The target is a DNA replication/recombination mediator RecO N-terminal domain-containing protein from the Parcubacteria group.

Target sequence: MSYHIYTTKGIVLSERPVREADRIYNILTRDFGLVRATALGTRKGTSKLRGHIEPFSLSYISLVRGKEHWRATSAEYIRNIPAHPSVVRPLALIEKLIQGEVSHPELFDAIEKYLESDEITLVSRILFHLGYLKEEDLNLGKKALIQAINDGLQQSHLT

Starting minibinder: MDMEEFILLALIAFGDAGLSKEERKEELRKKAKSFGLPLSDEDIDEYDKAFEEKLEEERRRFGNQ

Modelled complex:
Amino acid sequence: MSYHIYTTKGIVLSERPVREADRIYNILTRDFGLVRATALGTRKGTSKLRGHIEPFSLSYISLVRGKEHWRATSAEYIRNIPAHPSVVRPLALIEKLIQGEVSHPELFDAIEKYLESDEITLVSRILFHLGYLKEEDLNLGKKALIQAINDGLQQSHLT
Amino acid sequence: MDMEEFILLALIAFGDAGLSKEERKEELRKKAKSFGLPLSDEDIDEYDKAFEEKLEEERRRFGNQ
Repeated sequence: MSYHIYTTKGIVLSERPVREADRIYNILTRDFGLVRATALGTRKGTSKLRGHIEPFSLSYISLVRGKEHWRATSAEYIRNIPAHPSVVRPLALIEKLIQGEVSHPELFDAIEKYLESDEITLVSRILFHLGYLKEEDLNLGKKALIQAINDGLQQSHLT
Repeated sequence: MDMEEFILLALIAFGDAGLSKEERKEELRKKAKSFGLPLSDEDIDEYDKAFEEKLEEERRRFGNQ
């Protein structure tokens, strides 16, 4: 039996154990949206894959679609994302706002581009690509931008 | 809007501003009003506790960044 291997850029947002030796990862992928994937491997292979698929890493991740779940088969490290609140908070917001495996390639590219920016700039780019901000809002000063973010989210959540 | 989402937005807005506890509670109250959340003074105290716990969690997980 053959199966298709999908390779995509991914940002690992979180992980949790699911068995003694296995982990499940929440991964924002460029091509498949927000996916949940288990790491399959031997005890030694799991250590090596785990070193290339850790929270706040950017990697090319190879995935196999199982009957119920994605499985991560390999990862090729691209870079670390510094685990700083200025990045962690915006990425946690993505986990709250994105539902399902809908692809957002332009969002992913914006995150990759603005990872080193200040926190509010990164947040504004995320929310713009998710449809909560308009393009003209991106040029506002911080206080006005926070207000625009509040307004956009309030209007979206009311429905 | 649930408390977790509200706290994330508050952290983004003023988590690193170095506010006193009283200043922080006032900012939380202002932000709650802007979202139309009918939070009592007791609710604000609960939200402030959750805010502080999240800051401490960040310190534990990511160090002093």

All structures and binding outcomes here are computed, not measured.

## Variant 1: L11E/G15W

Is L11E/G15W bad news for binding?

Result: Yes, predicted binding falls sharply. In the template (the best design so far, initially the starting one), binder Leu11 rests against target Arg89 and hydrogen-bonds to it through the backbone, while loop residue Gly15 grazes it. The variant cannot be placed reliably. Either the new charge or the bulky tryptophan could be responsible.

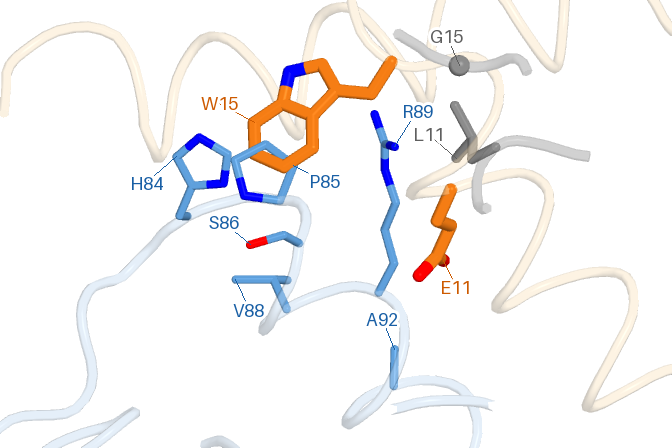
L11E/G15W overlaid on the template's pose near target Pro85, Val88 and Arg89, with old side chains gray, new ones orange and target residues blue. Throughout, dashed lines are the polar contacts of just the one model drawn; only those that persist from model to model count as bonds in the text.

## Variant 2: L8A/S34E

Quick check on L8A/S34E: gain, loss, or wash?

Result: A large predicted loss. Binder Leu8, on helix 1, lies against target Ala92, and Ser34, on helix 2, skims target Asn150 and Gln154. No dependable binding arrangement emerges. Alanine may leave a hydrophobic gap, though the added glutamate could also matter.

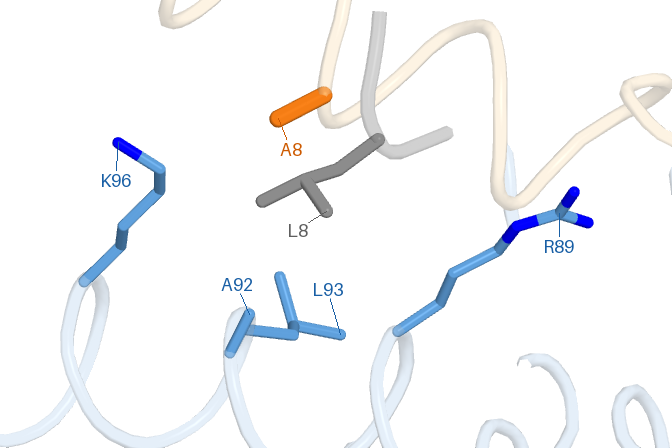
L8A beside target Arg89, Ala92, Leu93 and Lys96.

## Variant 3: L8Q

Does L8Q strengthen binding to the target?

Result: No, modelled binding gets far weaker. This mutation alone is enough to leave the binder's position uncertain. Glutamine is roughly leucine's size but polar, suggesting that the surface at target Ala92 needs a nonpolar partner.

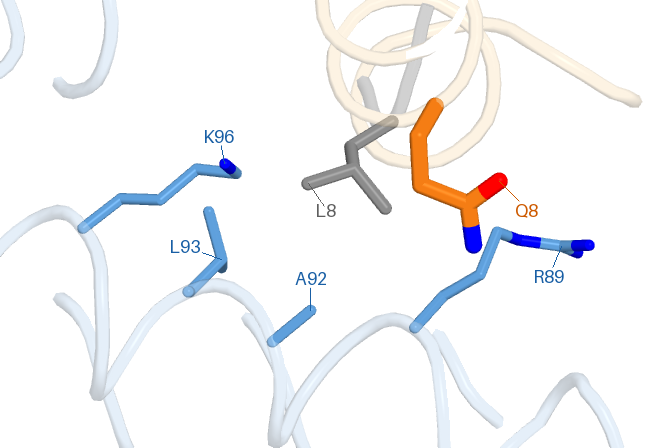
L8Q beside target Arg89, Ala92, Leu93 and Lys96.

## Variant 4: K31N/F35T

Could you say whether K31N/F35T is a favourable change?

Result: No, it is predicted to be very unfavourable. On binder helix 2, Lys31 hydrogen-bonds to target Asn150, and Phe35 covers target Asn150 and Gln154. The shorter, polar replacements may not reach that surface, but the complex is too uncertain to tell.

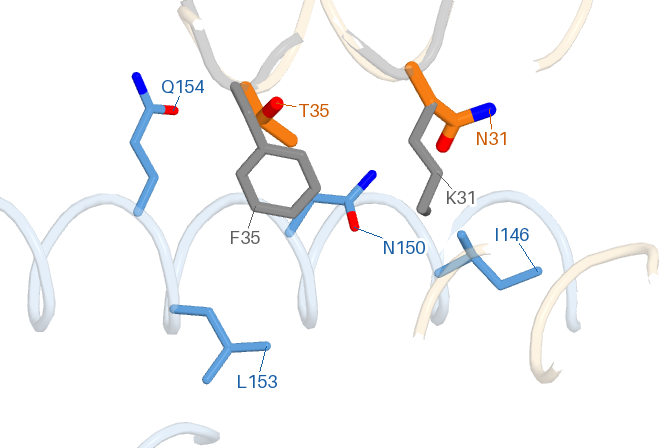
K31N/F35T overlaid on the template's pose near target Asn150 and Gln154.

## Variant 5: L11Q/I12S

What does L11Q/I12S do to the strength of the complex?

Result: It greatly weakens the predicted complex. Binder Leu11 and Ile12 both touch target Arg89, and Ile12 also reaches target Glu119 and Val123. With both made polar, no trustworthy fit is found, plausibly because helix 1 loses hydrophobic surface.

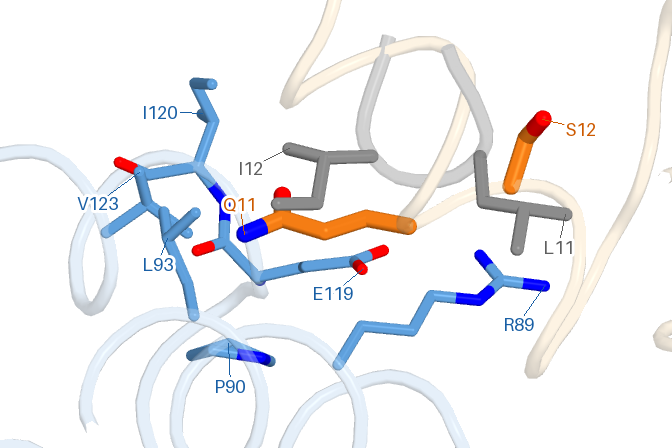
L11Q/I12S overlaid on the template's pose near target Arg89, Glu119 and Val123.

## Variant 6: M1H/E5A

What is the verdict on M1H/E5A: tighter, looser, or the same?

Result: About the same by prediction, so the template stays. Binder Met1 and Glu5 give up their contacts with target His157, including Glu5's hydrogen bond. Instead, His1 meets target Thr159 and Ala5 meets target Leu158, while binder Phe35 loses target Gln154. The exchange appears to balance out.

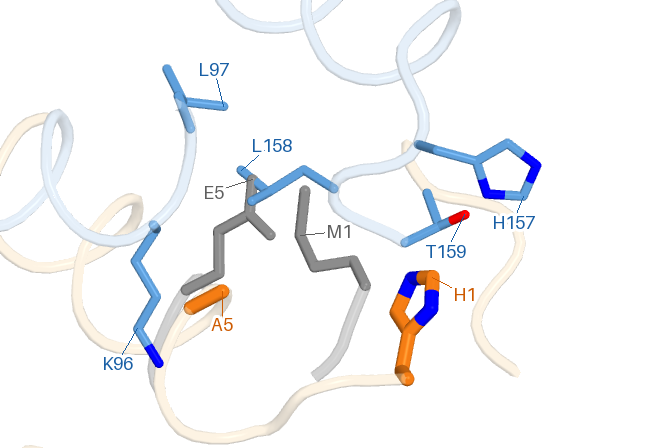
M1H/E5A beside target His157, Leu158 and Thr159.

## Variant 7: I12L/F35T

Is I12L/F35T bad news for the binder?

Result: Yes, expected binding is weaker. Binder position 12 stays hydrophobic but changes shape next to target Arg89 and Val123, and position 35 loses its ring over target Asn150. The variant's placement is unreliable, and the two effects cannot be separated.

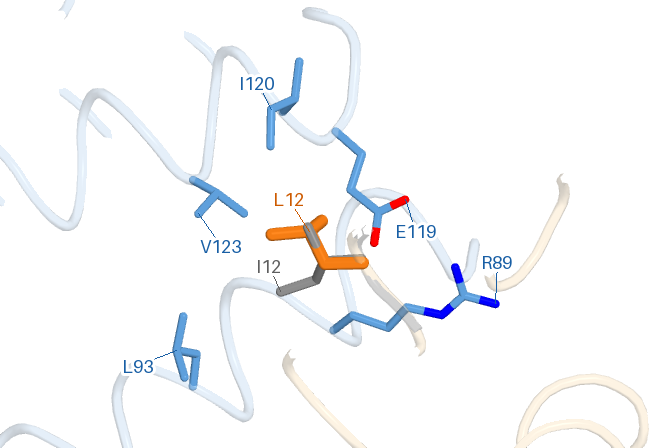
I12L overlaid on the template's pose near target Arg89, Glu119 and Val123.

## Variant 8: E58L

Is E58L a gain, a loss, or a wash?

Result: A large computed loss. Binder Glu58, on helix 3, leans on target Pro85 and forms a salt bridge with target Arg89. Leucine cannot pair with that positive charge, which probably explains why the variant finds no convincing fit.

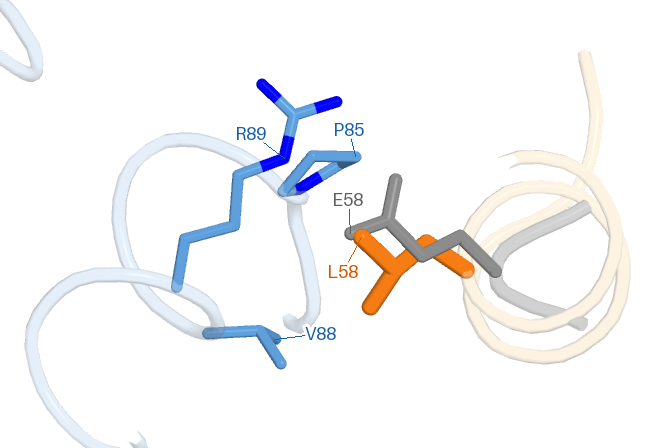
E58L overlaid on the template's pose near target Pro85, Val88 and Arg89.

## Variant 9: D16E/F35I

Does D16E/F35I strengthen binding?

Result: No, predicted binding gets much weaker. Binder loop residue Asp16 forms a salt bridge with target Arg89, close to the like-charged target Glu119. A longer acid might upset that balance, or isoleucine might fit poorly where binder Phe35 meets target Asn150. The model is too uncertain to decide.

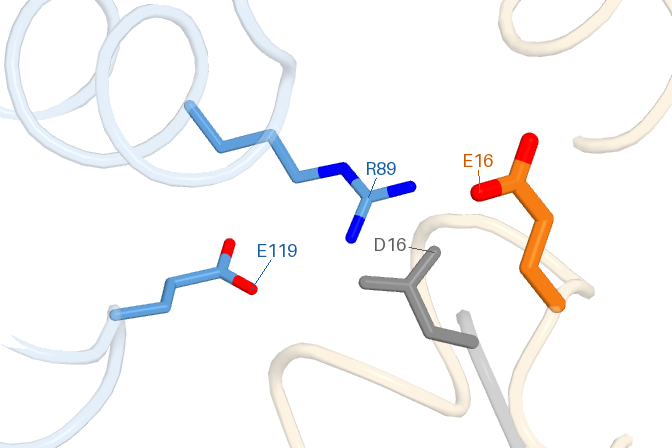
D16E overlaid on the template's pose near target Arg89 and Glu119.

## Variant 10: E4D/K31Q

Is E4D/K31Q a favourable change for binding?

Result: Yes, it is predicted to be favourable and becomes the template. Binder Glu4's salt bridge with target Lys96 fades to a light touch from Asp4. Binder Gln31 makes no lasting target contact, where Lys31 hydrogen-bonded to Asn150. These contacts do not explain the gain.

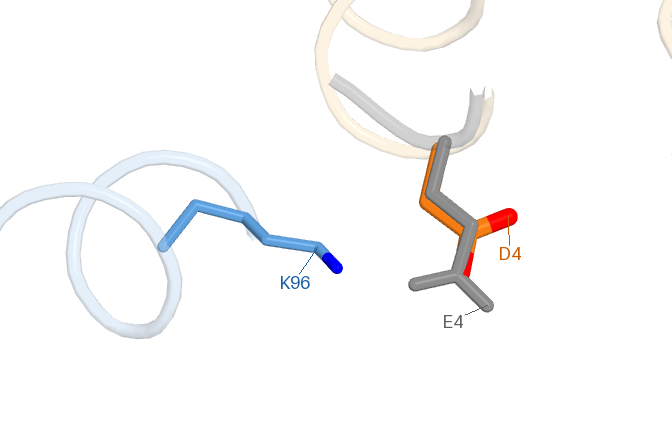
E4D beside target Lys96.

## Variant 11: F35L

What does F35L do to the complex?

Result: It strengthens predicted binding and is carried forward. Binder Leu35 keeps phenylalanine's contact with target Asn150 but drops Gln154. Meanwhile, binder Gln31 gains a hydrogen bond to target Asn150, and binder Ser34 gains bonds to target Gln147 and Asn150. Leucine's shape may let helix 2 settle against these amides while keeping nonpolar contact.

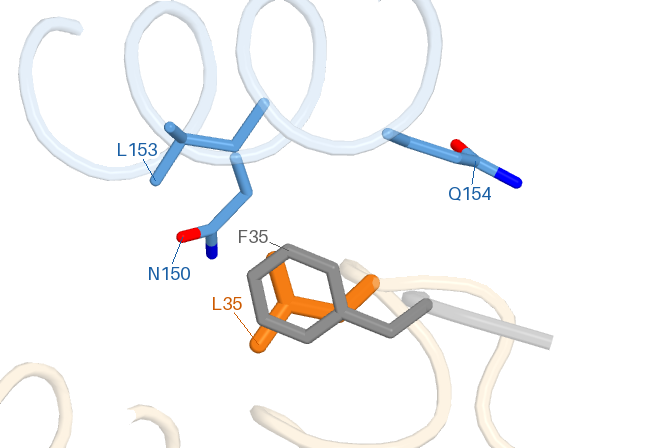
F35L beside target Asn150, Leu153 and Gln154.

## Variant 12: E5L/R59K

And the verdict on E5L/R59K: tighter, looser, or the same?

Result: Tighter in the model, making this the new template. Binder Glu5 by now lies against target Lys96, and Leu5 does likewise, perhaps suiting lysine's hydrocarbon stem better. Neither arginine nor lysine at binder position 59, on helix 3, steadily touches the target. The gain comes although binder Met1 loses target His157 and binder Leu9 loses target Leu93.

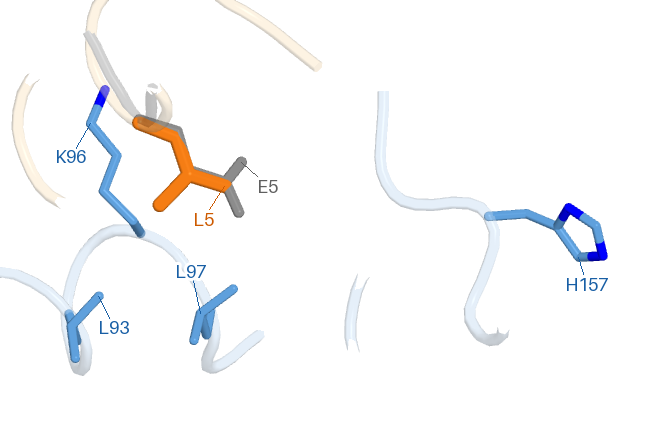
E5L beside target Leu93, Lys96, Leu97 and His157.

## Variant 13: L5E/S34M

Would L5E/S34M be bad news for binding?

Result: Yes, predicted binding drops steeply. Binder Glu5 only brushes target Lys96, Leu97 and His157, where Leu5 sat against Lys96. Binder Met34 touches target Gln147 but lacks serine's hydrogen bonds to Gln147 and Asn150. A backbone hydrogen bond between binder Ile12 and target Lys142 also disappears. Both mutations may contribute.

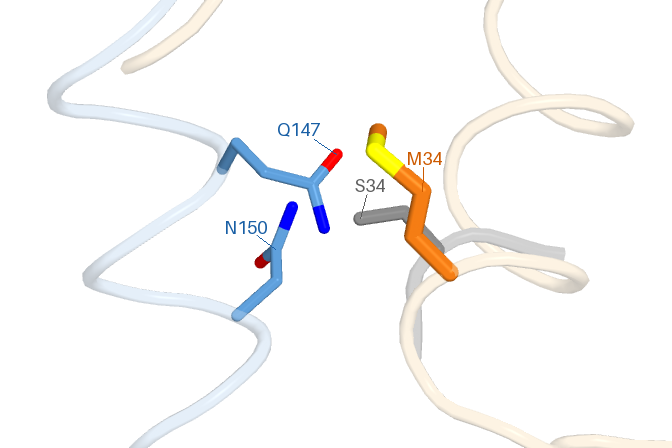
S34M beside target Gln147 and Asn150.

## Variant 14: A13K

Quick check on A13K: gain, loss, or wash?

Result: A predicted loss. Binder Lys13, on helix 1, retains alanine's contact with target Ile146, but the backbone hydrogen bonds from binder positions 12 and 13 to target Lys142 vanish. A long, positive side chain probably hinders close approach to that lysine.

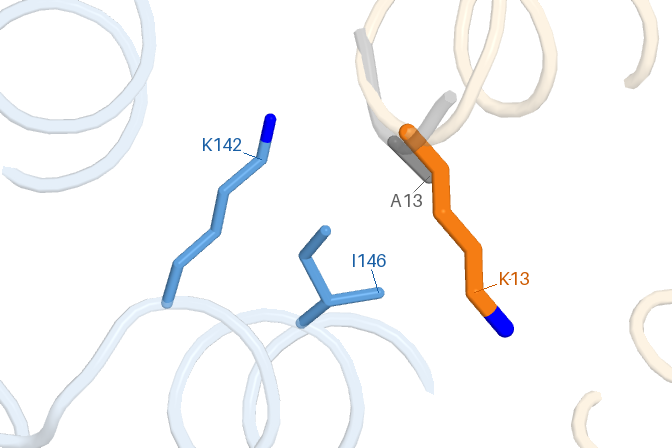
A13K beside target Lys142 and Ile146.

## Variant 15: D4E/L5E

Does D4E/L5E strengthen the binder's hold?

Result: No, modelled binding gets weaker. In the current template, binder Asp4 forms a salt bridge with target Lys96; Glu4 keeps it and adds packing. Binder Glu5 again makes only glancing contacts, and new contacts from binder Leu9 to target Leu93 and binder Ile12 to target Glu119 do not compensate. Both L5E variants decline, which suggests that leucine is preferable here.

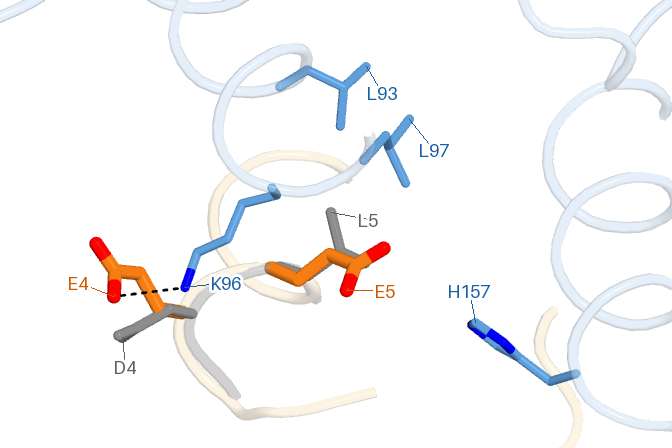
D4E/L5E beside target Leu93, Lys96, Leu97 and His157.

## Variant 16: L8Y/D16E

Could you say whether L8Y/D16E is favourable?

Result: No, the prediction is strongly unfavourable, with no credible docked arrangement. Binder Leu8 now nestles among target Arg89, Ala92 and Leu93, where tyrosine may be too large. Glu16 could also disturb the binder's salt bridge to target Arg89, so the cause remains open.

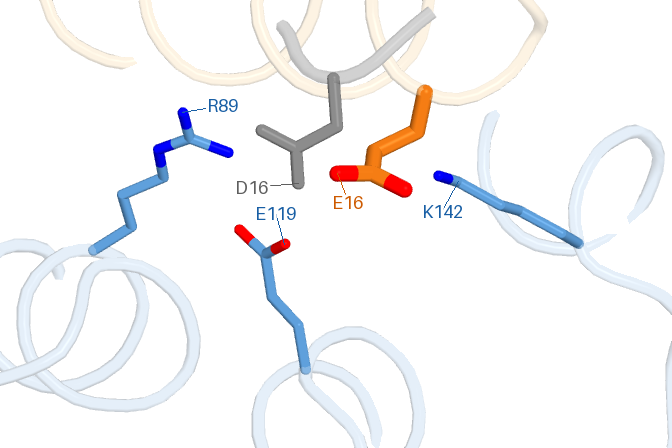
D16E overlaid on the template's pose near target Arg89, Glu119 and Lys142.

## Variant 17: L8R

What does L8R do to the strength of the complex?

Result: It severely weakens computed binding. The binder shifts, and Arg8 leaves leucine's site to touch target Asn150 and Leu153 and hydrogen-bond to Gln154. Binder Ile12 loses its backbone bond to target Lys142, and binder Gln31 and Ser34 lose contacts with target Asn150. The original site, hydrophobic and flanked by positive charges, probably cannot accommodate arginine.

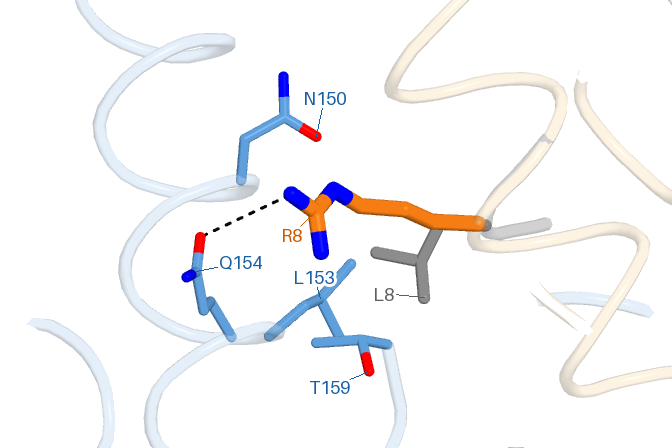
L8R with the template laid onto the new pose, near target Asn150, Leu153 and Gln154.

## What does this target want from a binder?

The best design is variant 12, carrying E4D/E5L/K31Q/F35L/R59K. Its interface is modelled confidently, and its predicted binding is far better than the starting design's.

Final sequence: MDMDLFILLALIAFGDAGLSKEERKEELRKQAKSLGLPLSDEDIDEYDKAFEEKLEEEKRRFGNQ

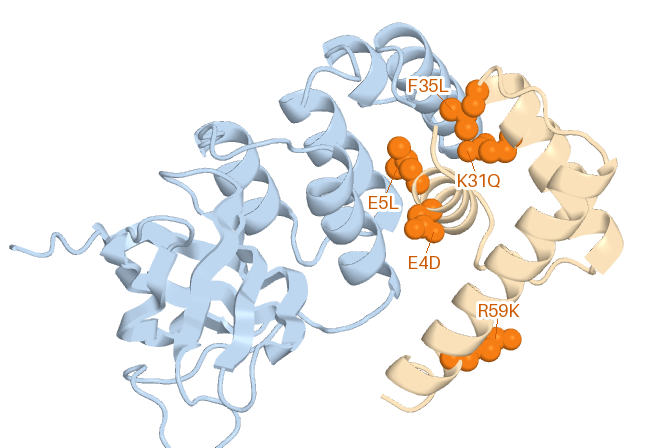
The final complex, with the target pale blue, the binder pale orange and side chains that differ from the start as orange spheres.

The predictions favor a hydrophobic face on binder helix 1. Leu8 belongs against target Arg89, Ala92 and Leu93, supported by Leu11 and Ile12 around Arg89, Leu9 at Leu153 and Leu5 along Lys96. A small binder Ala13 suits target Ile146 and leaves the backbone bonds to Lys142 intact.

Around this core, they favor acids facing the target's positive charges: binder Glu58 and Asp16 at Arg89, and Asp4 at Lys96. On binder helix 2, Leu35 sits beside the hydrogen-bonding Gln31 and Ser34, facing target Asn150 and Gln147. Binder Phe62 covers target Ala83, Pro85 and Val88, though it is never varied.

The clearest changes to avoid in the binder are polar or charged residues at position 8, lysine at 13 and replacing the acid at 58 with leucine. The predictions also lean against polar residues at 11 and 12, glutamate at 5 or 16, methionine at 34 and threonine or isoleucine at 35, but that evidence comes only from paired mutations.